# Side-chain edits at the interface of a minibinder and an antibiotic biosynthesis monooxygenase

The target was an antibiotic biosynthesis monooxygenase from Eubacteriales.

Target sequence, possibly a single domain: MSCNAPLYNVNEINVQPGLENSYAKFSHKLNEYLKAKYGEYYIGLELYKNKKKSTKFFVVASYKDKRGIENAAEVIGDDIRRIYDKVWGDKVKRTSIFAFVDYTRLIPPQKNR

Starting minibinder sequence: SYRDYVADVIERVADLREAVAAGELTPEEARRAVERLRRALEIVERVQPDFARDLAEVLDQILERANR

In silico complex, binder last:
């Protein structure tokens, strides 16, 4: 039985030097876009700055835990990847730390898995 | 600040995952590192319990991989 707690994806972000402020502004705009287009499943994102390396961030995105979320996460994920590729190309490297669909399948459920 | 603390915890989890994937740690070293991060998660759990739970599950996966 699923709970109502949000589901989380965490990505490490590395930007080319000088793009830090542009990326932060982009992340805010991306958050508003995703809320507007995918609000049935998407809750929001939090941007965390790395204190030691100004070009490094973590993005924590949250999603509603409801029926259809695995398919929705695939659709949303494809759109996010398309946007990053179009806006940044190689100037921003985005690496998954974890995604709820991947670690849920890799980590046994509390019971019966 | 609390946000800086969370960013540091996330970075330490990511670094541990990479070190284990690269074979840089013995299972005992990985176990001790996971234990230290679980203690660090206690602060996150008080503020963001659902996120802390998800991070704890990632730590379980890291330890499982280190023991393979």
């Amino acid at each position: 039985m699923s709970c109502n707690a949000p589901l989380y994806n965490v990505n490490e972000i590395n930007v080319q030097p000088g793009l830090e402020n542009s990326y932060a502004k982009f992340s805010h705009k991306l958050n508003e876009y995703l809320k507007a287009k995918y609000g049935e499943y998407y809750i929001g994102l939090e941007l965390y700055k790395n204190k030691k390396k100004s070009t490094k961030f973590f993005v924590v995105a949250s999603y509603k835990d409801k029926r259809g979320i695995e398919n929705a996460a695939e659709v949303i994920g494809d759109d996010i990847r398309r946007i990053y590729d179009k806006v940044w190309g190689d100037k921003v490297k985005r690496t998954s730390i974890f995604a709820f669909v991947d670690y849920t399948r890799l980590i046994p459920p509390q019971k019966n898995r | 600040s609390y946000r800086d603390y969370v960013a540091d915890v996330i970075e330490r989890v990511a670094d541990l995952r990479e070190a284990v994937a690269a074979g840089e740690l013995t299972p005992e070293e990985a176990r001790r590192a996971v234990e230290r991060l679980r203690r660090a998660l206690e602060i996150v759990e008080r503020v963001q319990p659902d996120f802390a739970r998800d991070l704890a599950e990632v730590l379980d996966q890291i330890l499982e991989r280190a023991n393979r």

All structures and effects on binding were computed rather than measured.

## The binder loop and adjoining helix 3

In round 1, the predicted effect of the binder edit Gln48→Asp on affinity was strongly detrimental relative to the parent, the best design so far. This loop residue had only grazed target Tyr48, yet the variant could not be placed reliably on the target. So light a contact did not explain the loss.

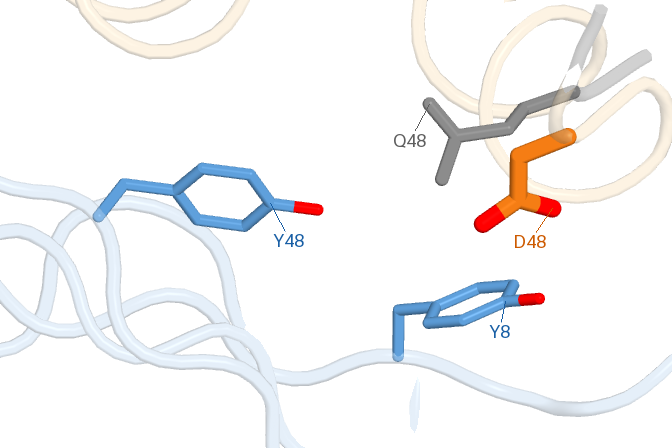
Gln48→Asp with target Tyr8 and Tyr48; close-ups show the old side chain in gray, the new one in orange and target residues in blue. These views use one predicted model apiece and draw its polar contacts as dashes; the text follows the consensus of the predictions, so the two can differ.

The Phe51→Val variant of round 2 was expected to be far less able to bind than the parent. Phe51, in helix 3, had rested against target Tyr8, Val10 and Val60, and valine gave no dependable complex. Its short, branched side chain probably could not cover this hydrophobic strand surface.

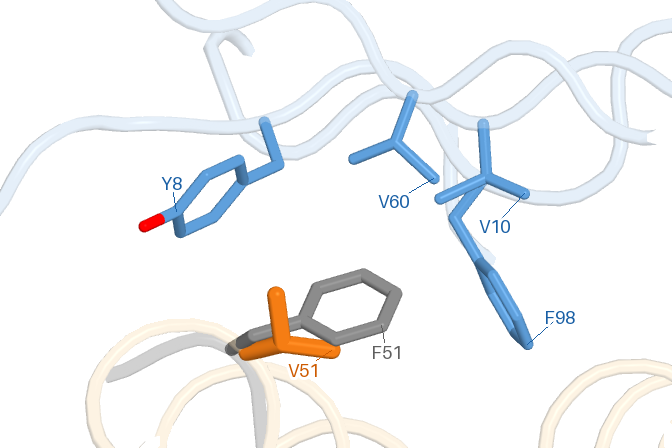
Phe51→Val with target Tyr8, Val10, Val60 and Phe98.

With Asp50→His introduced in round 3, predicted affinity rose, and the edit was carried forward. Both side chains lay against target loop residues Ala5 and Pro6, so no new contact accounted for the gain. A largely neutral ring at this helix 3 position may have suited those nonpolar neighbours better than a carboxylate.

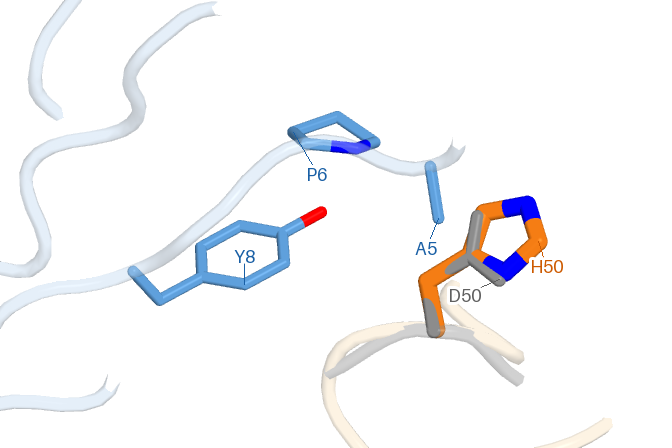
Asp50→His with target Ala5, Pro6 and Tyr8.

In round 4, Leu55→Ala greatly weakened modelled binding, and the parent was retained. Leu55 had reached from helix 3 to target Phe98, whereas the variant had no well-defined binding mode. Truncation to a methyl group presumably removed hydrophobic packing against that ring.

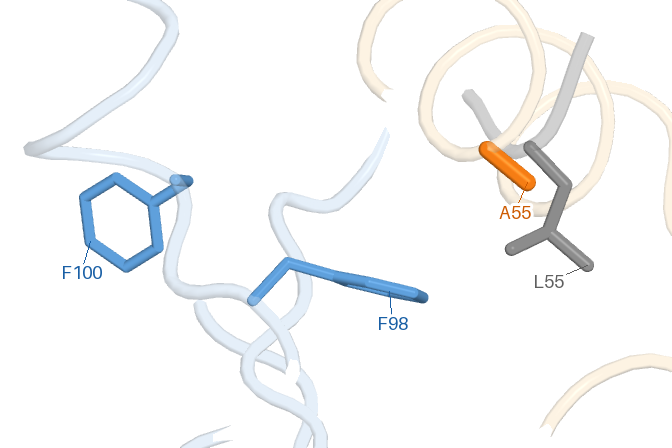
Leu55→Ala with target Phe98 and Phe100.

## Helix 1 beside target Tyr48 and Ile97

Round 5 assessed Val6→Phe, and the variant was predicted to bind far less strongly than the parent. Val6 had sat against target Tyr48, and phenylalanine yielded no credible complex. Both side chains are hydrophobic, which suggested a lack of room for the ring.

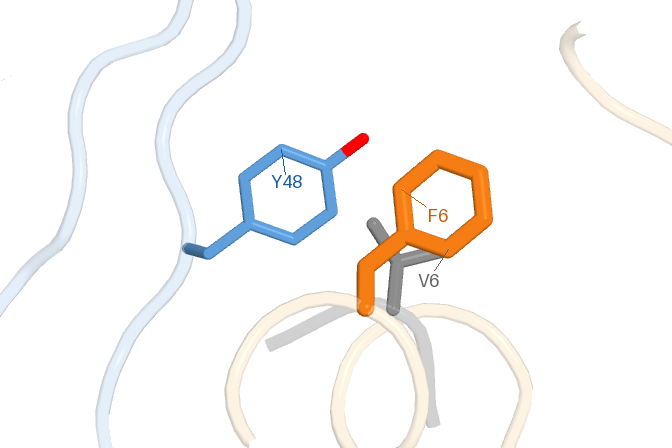
Val6→Phe with target Tyr48.

For Ala14→Lys, in round 6, the affinity prediction moved up, and the variant became the parent. Alanine had only brushed target Ile97 and Phe98. Lysine lay along target Ile97 and formed a salt bridge with target Glu12, while binder His50 gained contact with target Tyr8. These additions apparently outweighed the nearby positive charge of target Lys56.

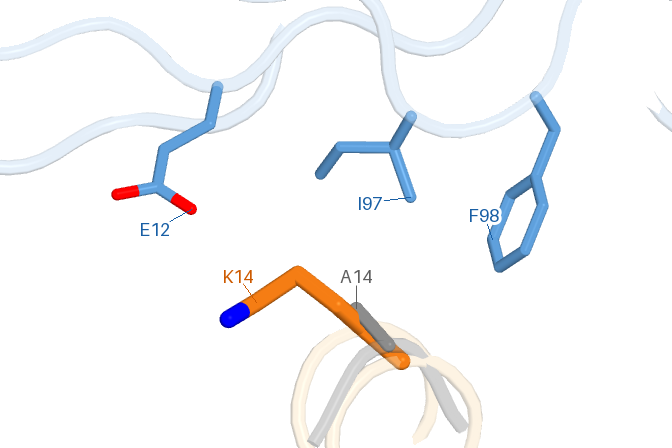
Ala14→Lys with target Glu12, Ile97 and Phe98.

## Helix 3 at positions 51 and 61

In round 7, the computed effect of Phe51→Asn on affinity was severely detrimental, and the edit was dropped. Without the ring against target Tyr8, Val10 and Val60, the binder's placement became uncertain. A small polar amide was probably a poor match for this mostly nonpolar patch.

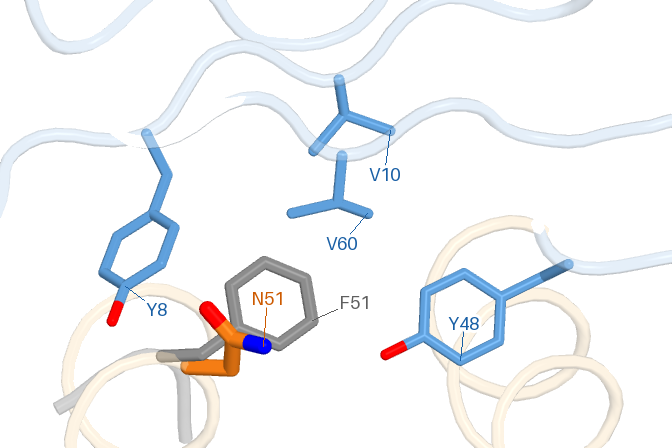
Phe51→Asn, with the variant superimposed on the parent's pose, beside target Tyr8, Val10, Tyr48 and Val60.

The Phe51→Ile variant of round 8 was predicted to be much less able to bind than the parent. Isoleucine offered a nonpolar group to the same patch but produced no reliable complex. Hydrophobicity alone therefore seemed insufficient without the reach or flat face of phenylalanine.

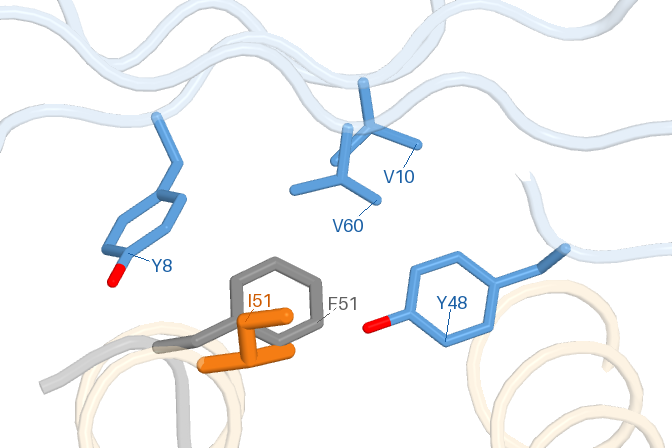
Phe51→Ile with target Tyr8, Val10, Tyr48 and Val60.

With Gln61→Ile introduced in round 9, predicted affinity held about steady, and the parent was kept. Gln61 had made only glancing contact with target Ile107 in the parent, and isoleucine found no consistent partner. Added hydrophobicity seemed to offer little at this edge of the interface.

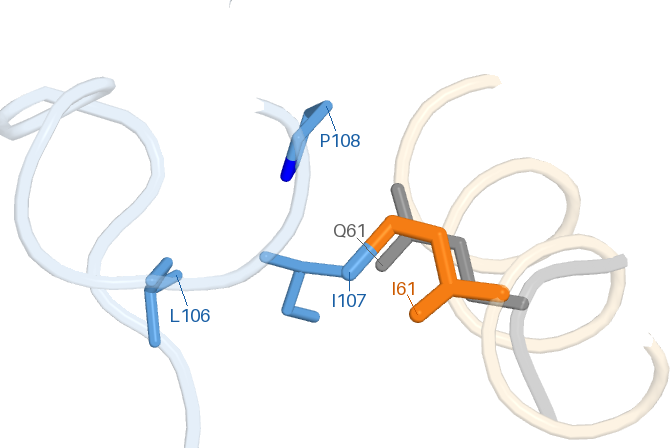
Gln61→Ile with target Leu106, Ile107 and Pro108.

## Helix 1 across the target strands

In round 10, Ile10→Phe sharply weakened predicted binding and was not adopted. Ile10 had fitted against target Val10 and Phe58, but the variant could not be positioned with confidence. The larger, rigid ring may have crowded a site that an aliphatic chain already filled.

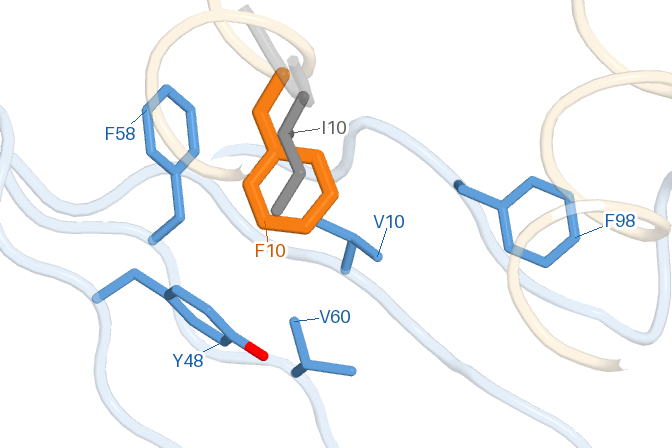
Ile10→Phe with target Val10, Tyr48, Phe58, Val60 and Phe98.

Round 11 assessed Glu11→Leu, which was modelled to bind far less strongly than the parent. Leucine preserved packing against target Phe58 but lost the hydrogen bond to target Asn50 and the salt bridge to target Lys56. Binder Ala7, Arg17 and Gln61 gained contacts with target Phe58, Ile97 and Leu106, respectively, which apparently could not replace the polar interactions.

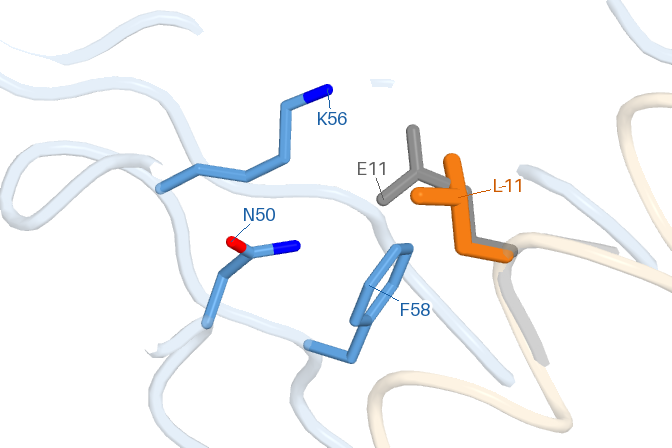
Glu11→Leu with target Asn50, Lys56 and Phe58.

For Arg3→Tyr, in round 12, the affinity prediction moved down, and the parent stood. Arg3 had formed a salt bridge with target Glu46 and a hydrogen bond to the backbone of target Leu47, while leaning on target Tyr48. Tyrosine kept that packing and hydrogen-bonded to target Glu46. Loss of the charge pairing and backbone bond was the likely cost.

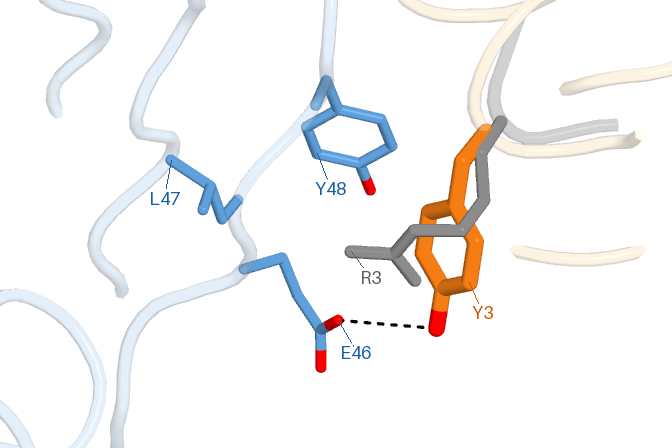
Arg3→Tyr with target Glu46, Leu47 and Tyr48.

In round 13, the expected effect of Glu11→Arg on affinity was strongly detrimental, and the edit was discarded. Arginine still touched target Phe58 but gave up the interactions with target Asn50 and Lys56, and it brought positive charge close to target Lys52. Together with the leucine result, this pointed to a need for the carboxylate.

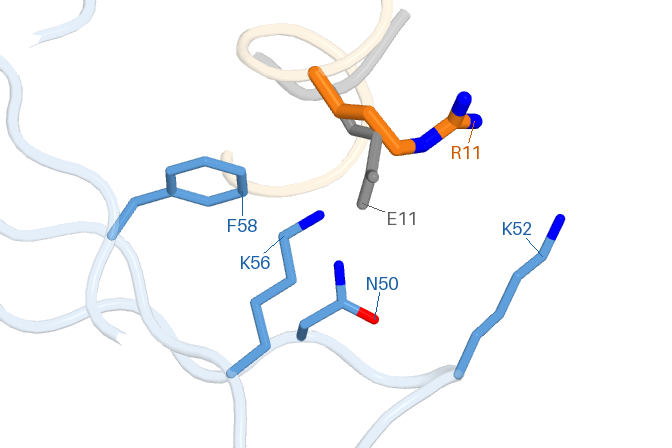
Glu11→Arg with target Asn50, Lys52, Lys56 and Phe58.

## The surfaces around target Tyr8 and Phe58

The Asp54→Glu variant of round 14 was expected to be about as able to bind as the parent, which was retained. Asp54, in helix 3, had rested on target Phe100, and glutamate reached target Tyr8 as well. Lengthening the side chain while keeping its charge brought no evident benefit.

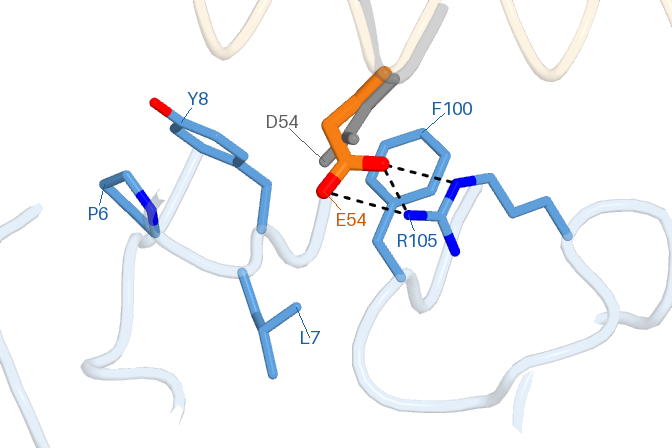
Asp54→Glu with target Pro6, Leu7, Tyr8, Phe100 and Arg105.

With Phe51→Met introduced in round 15, computed affinity fell far below that of the parent. The ring had covered target Tyr8, Val10 and Val60, and methionine gave no trustworthy bound arrangement. Since this long, flexible side chain fared like valine, asparagine and isoleucine, the site appeared to depend on aromatic shape.

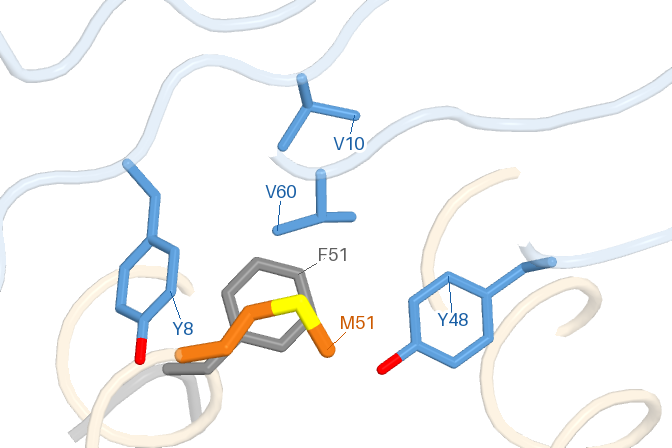
Phe51→Met with target Tyr8, Val10, Tyr48 and Val60.

Round 16 assessed Ala7→Trp, which was predicted to bind about as strongly as the parent and was not carried forward. Ala7, in helix 1, had skimmed target Tyr48, Lys49 and Phe58. Tryptophan packed against these and target Asn50, Lys53, Lys56 and Phe57, and hydrogen-bonded to the backbone of target Lys56. Binder Asp4 lost its packing against target Lys51, but the contacts did not clearly explain why the broader footprint brought no gain.

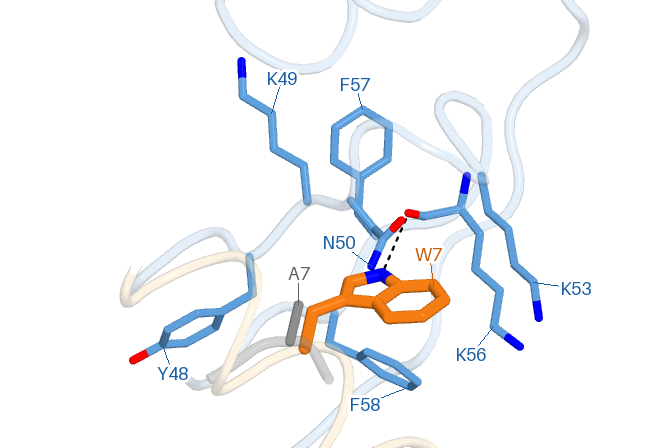
Ala7→Trp with target Tyr48, Lys49, Asn50, Lys53, Lys56, Phe57 and Phe58.

For Asp54→Ala, in round 17, the affinity prediction moved up, and the edit was kept. Aspartate had contacted target Phe100, whereas alanine sat against target Tyr8. Glutamate had also reached that tyrosine without benefit, so the gain more plausibly came from shedding charge or bulk, or from alanine's preference for helices.

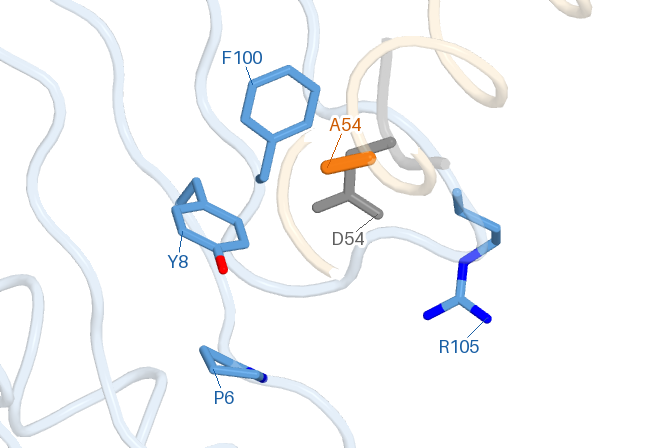
Asp54→Ala with target Pro6, Tyr8, Phe100 and Arg105.

## The interface as a whole

The best design of the series combined Asp50→His, Ala14→Lys and Asp54→Ala. It was predicted to bind far better than the starting design, and its interface was modelled with confidence.

Final minibinder sequence: SYRDYVADVIERVKDLREAVAAGELTPEEARRAVERLRRALEIVERVQPHFARALAEVLDQILERANR

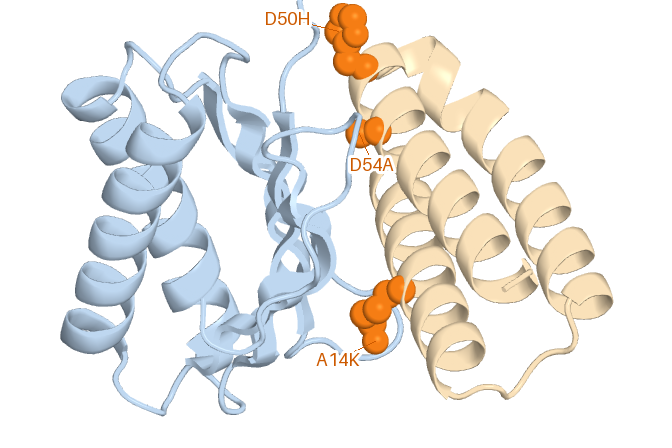
The whole final complex, with the target in pale blue, the binder in pale orange and side chains that differ from the start as orange spheres.

The predictions favored a closely fitted hydrophobic centre. In helix 3, this meant aromatic Phe51 against target Tyr8, Val10 and Val60, and a large aliphatic residue, Leu55, against target Phe98. In helix 1, it meant the modestly sized Val6 and Ile10 against target Tyr48 and Phe58, respectively.

Around this centre, they favored complementary charges: binder Arg3 with target Glu46, binder Glu11 with target Lys56, and binder Lys14 with target Glu12. Near target Pro6 and Tyr8, histidine at binder position 50 and alanine at 54 were preferred to aspartate. Glutamine was likewise preferred at binder position 48, where it hydrogen-bonded to target Tyr48 in the final model.

The changes to avoid, according to the predictions, were removing the ring of binder Phe51, truncating Leu55, placing phenylalanine at binder positions 6 or 10, introducing aspartate at 48, and breaking the salt bridges of Arg3 or Glu11. Tryptophan at binder position 7 and isoleucine at 61 were tolerated without predicted gain, suggesting that this target rewarded matched shape and charge more than added hydrophobic surface.